The target is an Htaa domain-containing protein from Actinomycetes.

Target sequence: MKGNVLNLLWGIKRSFLGYLERLPDCMIATNEGVRRDSETGDFIFPLEERQELASGGYRWKFGGDLRIQAHGGMLLVIFMNPWLTVTDTGTELCVIDPMHWPDTSQREVLGVSQETSGSEFPLVLAEEALETFNNVYPAGESLAPVRLA

Starting binder: SAERVVRLIYKRLDELRKKYPDKKIIQSQIDKFEEKLDDAEKNGSVNIYKTLMQYRRLLRFIRKNSR

Modelled complex:
């Protein structure tokens, strides 16, 4: 298989998303090409660019703007333009850091994986993203895996 | 609502002040955040999204500067 268009598929964290969706004021907004798989519930972010890194490895840059609001507005999750960076030392998922908006040059690391190749990457929660998950989980908590498809 | 979010933020900041009573750098950053929020409230200019992102930034700062 060759230069097919890739997507990032990510379910965030099943228990977290399930809890949020039971809240009566939960609102999920998918913009800028984000879709949601009706069977798995995974969010699908469209590929914008694949970059080969000078140090080795690849960075896939995705479009999309996913927002989840709940708890009368106190919970606000914003995942914009994810990057998946895969090298021989591991894998990192980051997004535009909404705390510096409109400056899009700052990134928030959401999760990491020890996988260095392939198309599926088990993720654990990065310390940098504890507040984004409302401080419910410790660093190292398992998130949904990300997949390149 | 915006008013409810603001009240919850103040409540949580009070809890954080009590948790780190001797951390002057944390107290100072809470003071600065509250001053800005107070001004925005008085002027009718509270932007909830901006406020929540600034609040998260403050929480991250507190975590990194706590024992």

All structures and outcomes here are computed predictions, not laboratory measurements.

## Mutant 1

Problem: What follows from changing methionine 53 to tryptophan and arginine 56 to threonine in the binder's third helix?

Solution: Predicted affinity falls sharply, and the starting design remains the current lead. Met53 rests against the target's Leu76, Pro98 and Met99, while Arg56 hydrogen-bonds to the Leu76 backbone. The mutant cannot be placed reliably, and either substitution could be responsible.

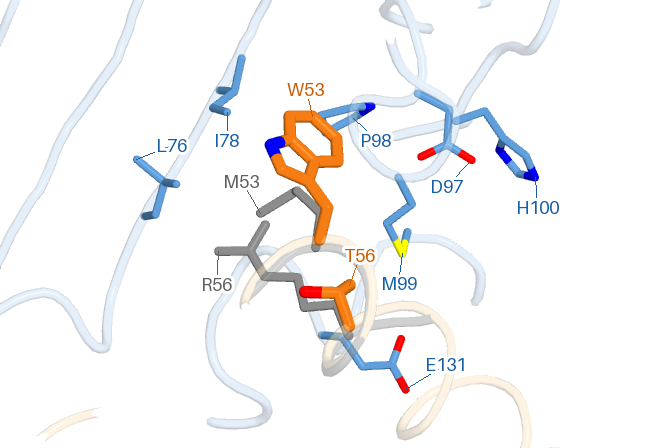
Methionine 53 to tryptophan and arginine 56 to threonine are overlaid on the earlier pose, old side chains gray, new ones orange, and target residues including Leu76 and Met99 blue. Throughout, dashed lines are the polar contacts of just the one model drawn; the text counts only contacts that most of the models share.

## Mutant 2

Problem: What about arginine 56 to proline alone?

Solution: This is far inferior by the score, with no dependable binding arrangement. Proline cannot donate arginine's hydrogen bond to the target's Leu76 and probably distorts the helix too.

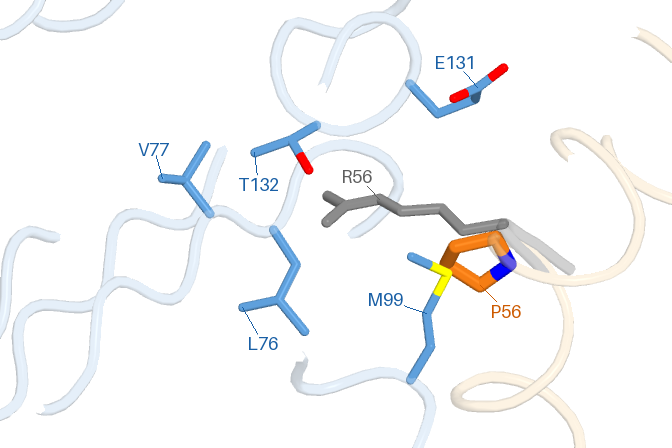
Arginine 56 to proline is overlaid on the earlier pose near target Leu76 and Glu131.

## Mutant 3

Problem: How do valine 5 to leucine, in the first helix, and arginine 60 to lysine, in the third, fare?

Solution: The pair is predicted to boost binding, making this the current lead. Leu5 keeps valine's contact with the target's Met74 but not Gly73. Lys60 trades salt bridges with the target's Asp97 and Glu108 for ones with Glu128 and Glu131. Elsewhere some packing is lost, while binder Arg4 engages target Asp25 and His71. Neither substitution can be credited alone.

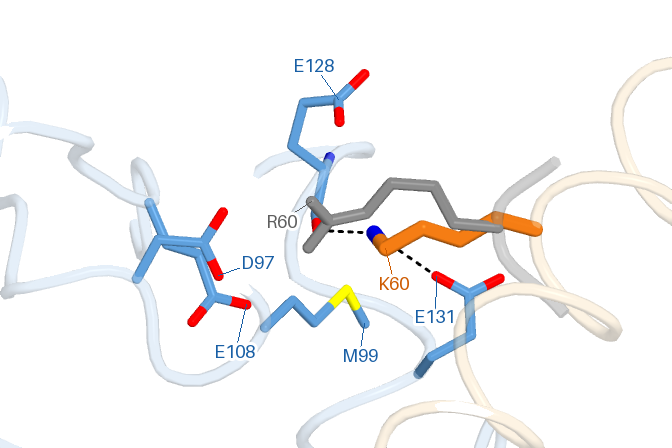
Arginine 60 to lysine appears with target Asp97, Glu108, Glu128 and Glu131.

## Mutant 4

Problem: What happens with isoleucine 9 to alanine, in the first helix, plus arginine 56 to methionine?

Solution: The mutant is predicted to bind much more weakly. Ile9 only grazes the target's Met74, but Arg56 now hydrogen-bonds to the target backbone at Leu76 and Glu131. Methionine's side chain cannot make those bonds, which may explain why no reliable complex emerges.

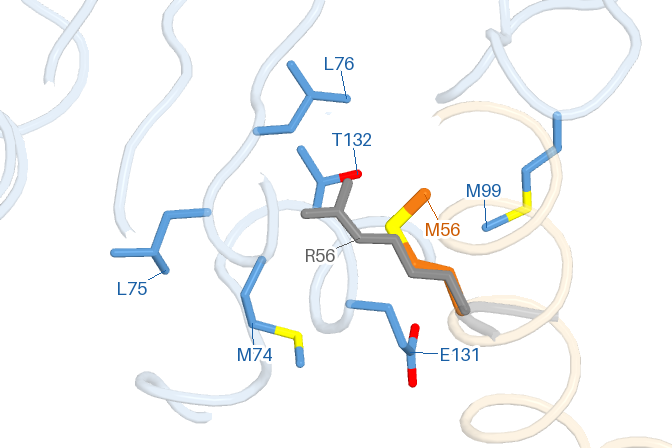
Arginine 56 to methionine is overlaid on the earlier pose beside target Leu76 and Glu131.

## Mutant 5

Problem: What does arginine 4 to isoleucine do in the first helix?

Solution: Predicted affinity rises, and the substitution is carried forward. Arg4's salt bridge to target Asp25 and hydrogen bond to His71 disappear, leaving Ile4 against Gly72. Binder Tyr49 also gains contact with target Arg67. A compact nonpolar group may suit this glycine-rich target loop better than a flexible, charged one.

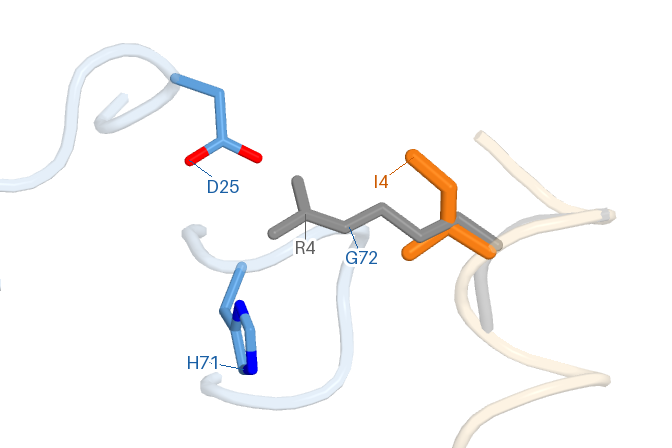
Arginine 4 to isoleucine is shown with target Asp25, His71 and Gly72.

## Mutant 6

Problem: How does the third helix take leucine 52 to isoleucine and leucine 59 to valine?

Solution: The mutant is superior by the score and becomes the current lead. Ile52 keeps the target's Met74 but leaves Leu76, and Val59, like leucine, lies against target Glu131. Binder Lys60 loses its Met99 contact and Glu131 salt bridge. These losses do not explain the gain.

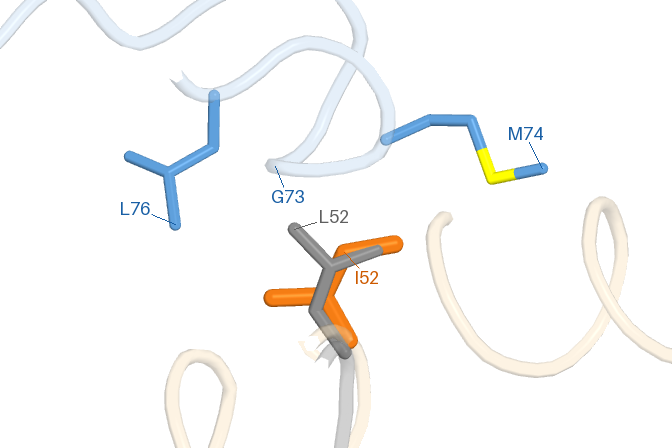
Leucine 52 to isoleucine appears beside target Gly73, Met74 and Leu76.

## Mutant 7

Problem: What comes of leucine 8 to isoleucine, in the first helix, with arginine 63 to leucine, in the third?

Solution: The pair is predicted to be strongly deleterious. Leu8 nestles against the target's His71 and Met74, whereas Ile8 only brushes Gly72 and Met74. Uncharged Leu63 forfeits salt bridges to target Glu127 and Glu131. The binder shifts position, plausibly because two separate anchors loosen together.

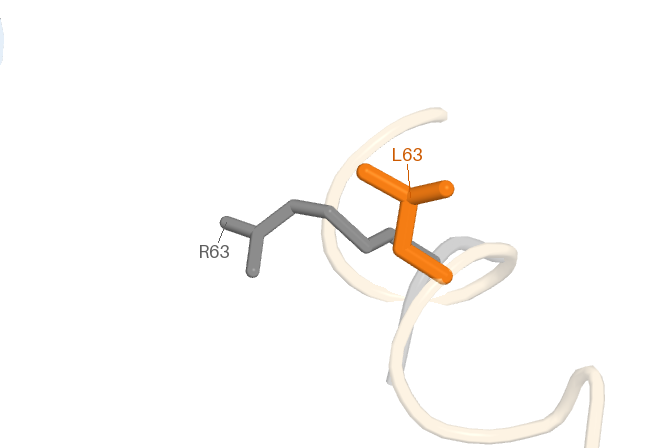
Arginine 63 to leucine is shown with the old binder laid onto the new pose.

## Mutant 8

Problem: What if isoleucine 9 to valine accompanies isoleucine 52 to leucine?

Solution: Predicted affinity drops steeply. Val9 sits more firmly against the target's Met74, and Leu52 regains target Leu76, so the contacts offer no clear explanation. Extra contact need not mean a better design.

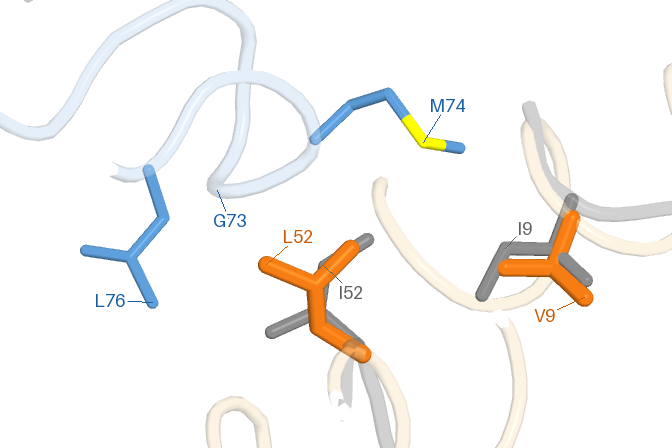
Isoleucine 52 to leucine and isoleucine 9 to valine appear with target Met74 and Leu76.

## Mutant 9

Problem: How do serine 1 to glutamine, at the binder's tip, and tyrosine 49 to leucine, in the third helix, compare with the current lead?

Solution: They are predicted to diminish binding. Position 1 skims the target's Gly72 either way. Tyr49 spans target Arg67, Leu76 and Ile78, while leucine hardly reaches the latter two, suggesting that this strand surface suits a broad ring.

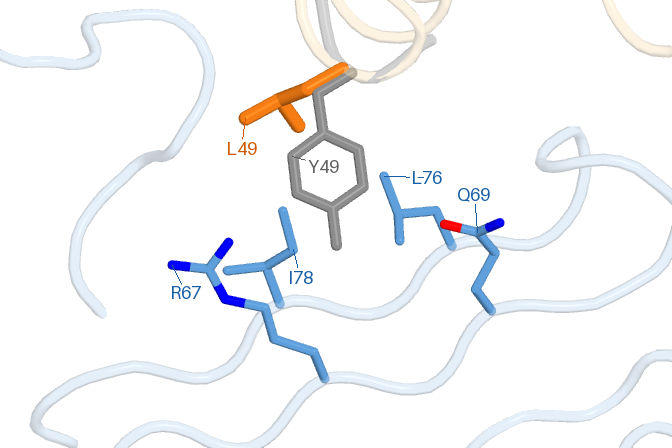
Tyrosine 49 to leucine is shown against target Arg67, Leu76 and Ile78.

## Mutant 10

Problem: What is the effect of tyrosine 55 to tryptophan and arginine 57 to valine, both in the third helix?

Solution: The result is far inferior by the score. Trp55 retains contact with the target's Met74, while Val57 replaces a hydrogen bond to the target's Met99 backbone with simple packing. That loss, valine's low helix propensity or tryptophan's bulk could each contribute.

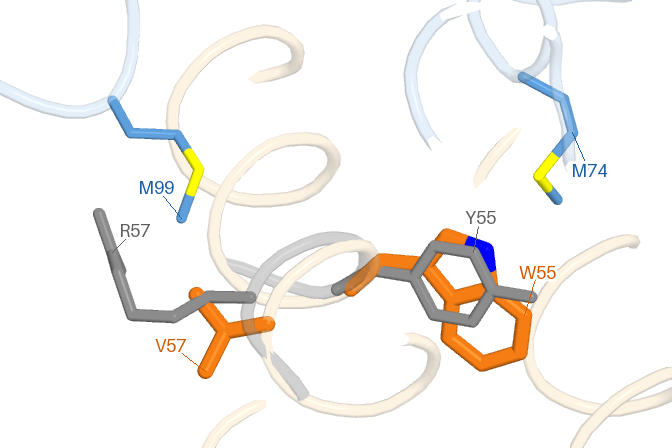
Arginine 57 to valine and tyrosine 55 to tryptophan appear with target Met74 and Met99.

## Mutant 11

Problem: And arginine 57 to proline with lysine 64 to isoleucine, in the same helix?

Solution: Much weaker binding is predicted, and the binder's placement becomes uncertain. Lys64 has no lasting target contact, so suspicion falls on proline, which removes the bond to target Met99 and may kink the helix.

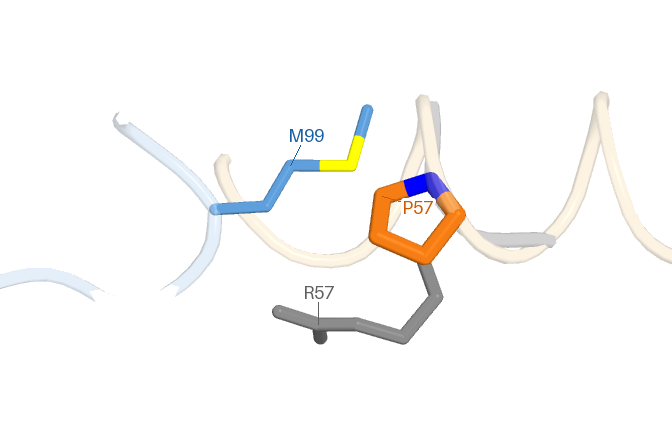
Arginine 57 to proline is overlaid on the earlier pose near target Met99.

## Mutant 12

Problem: How does the first helix respond to leucine 5 to arginine and isoleucine 9 to lysine?

Solution: Predicted affinity falls greatly. Both old residues touch the target's Met74, Ile9 only lightly, and neither replacement holds a steady contact. Binder Tyr55 also leaves Met74. Charged groups seem poorly matched to this nonpolar side chain.

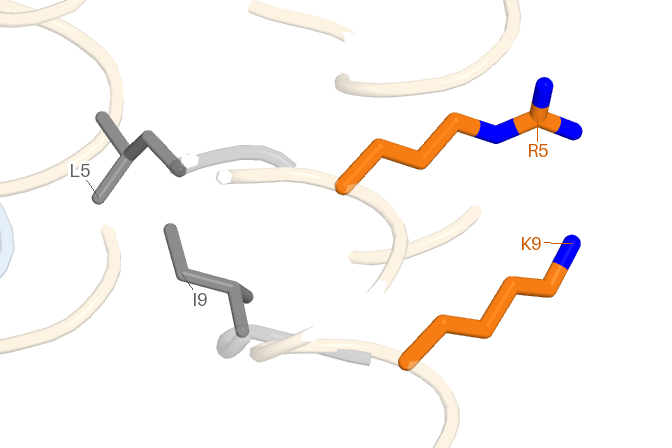
Leucine 5 to arginine and isoleucine 9 to lysine are shown with the old binder laid onto the new pose.

## Mutant 13

Problem: What results from arginine 12 to methionine, in the first helix, plus arginine 56 to glutamate?

Solution: The combination is predicted to be highly deleterious and yields no trustworthy pose. Arg12 has no stable partner on the target. Glutamate is the likelier cause, since it cannot donate Arg56's hydrogen bonds and may repel the target's Glu131.

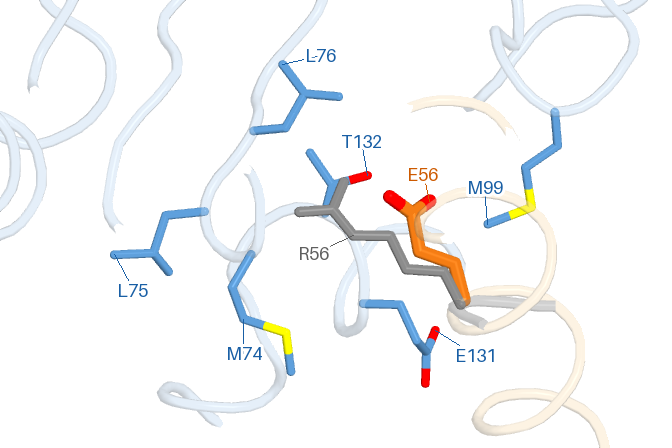
Arginine 56 to glutamate is overlaid on the earlier pose by target Leu76, Glu131 and Thr132.

## Mutant 14

Problem: What does isoleucine 48 to asparagine do in the third helix?

Solution: It is predicted to be neutral and is not kept. Ile48 only brushes the target's Gly72 and Gly73, so losing that touch apparently costs little, even with some contacts rearranging elsewhere.

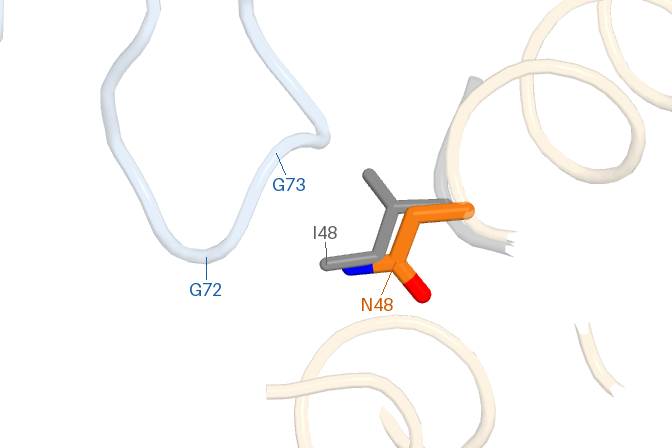
Isoleucine 48 to asparagine appears near target Gly72 and Gly73.

## Mutant 15

Problem: How does arginine 56 to lysine fare?

Solution: It is predicted to diminish binding severely, leaving no credible docked structure. Positive charge alone is evidently insufficient. Arginine's broad guanidinium group probably bridges the target backbone at Leu76 and Glu131 in a way that lysine's single amine cannot.

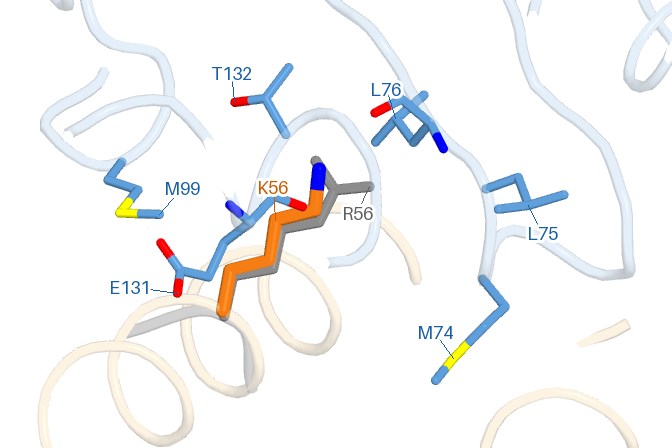
Arginine 56 to lysine is overlaid on the earlier pose with target Leu76, Glu131 and Thr132.

## Mutant 16

Problem: What follows from leucine 8 to tryptophan?

Solution: The mutant is predicted to bind more weakly. Trp8 keeps the target's Met74 and exchanges His71 for Asn134, but binder Ile52 and Tyr55 both lose Met74. The large ring may crowd them away.

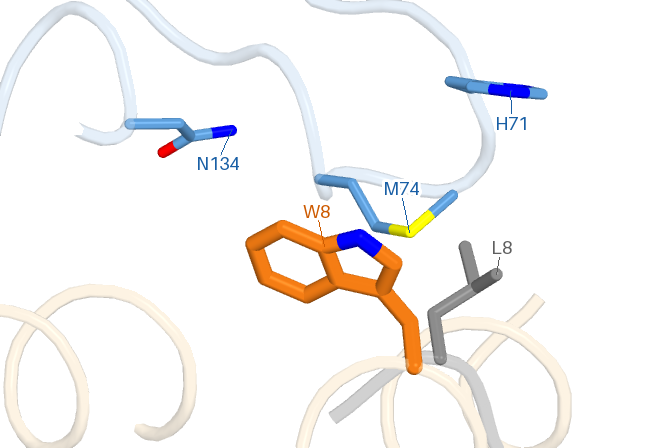
Leucine 8 to tryptophan is shown with target His71, Met74 and Asn134.

## What the target wants

The best design is mutant 6, far superior to the start by the score. It carries arginine 4 to isoleucine, valine 5 to leucine, leucine 52 to isoleucine, leucine 59 to valine and arginine 60 to lysine.

Final binder: SAEILVRLIYKRLDELRKKYPDKKIIQSQIDKFEEKLDDAEKNGSVNIYKTIMQYRRLVKFIRKNSR

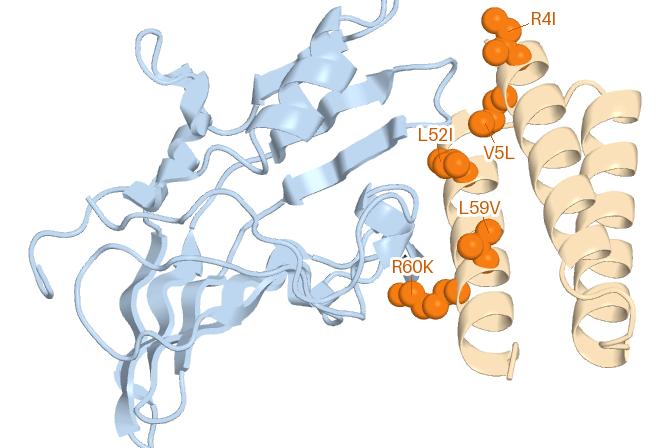
The final complex shows the target in pale blue and the binder in pale orange, with changed side chains as orange spheres.

The predictions favor arginine at binder position 56, bonded to the target backbone at Leu76 and Glu131. Every mutant that replaces it fares far worse, even with lysine. They also favor a nonpolar cluster of binder Leu5, Leu8, Ile52 and Tyr55 around the target's Met74, with Ile4 against target Gly72. Binder Tyr49 supplies a ring for the target's strands, and Met53 a flexible nonpolar chain for target Ile78, Pro98 and Met99.

Further along, the predictions favor long, basic side chains: binder Arg57, Lys60 and Arg63 all bond to target backbone, and Arg63 pairs with target Glu127 and Glu131, though the evidence here comes from paired substitutions. They disfavor proline in the third helix, charges at positions 5 and 9 together, and a bulky ring at position 8.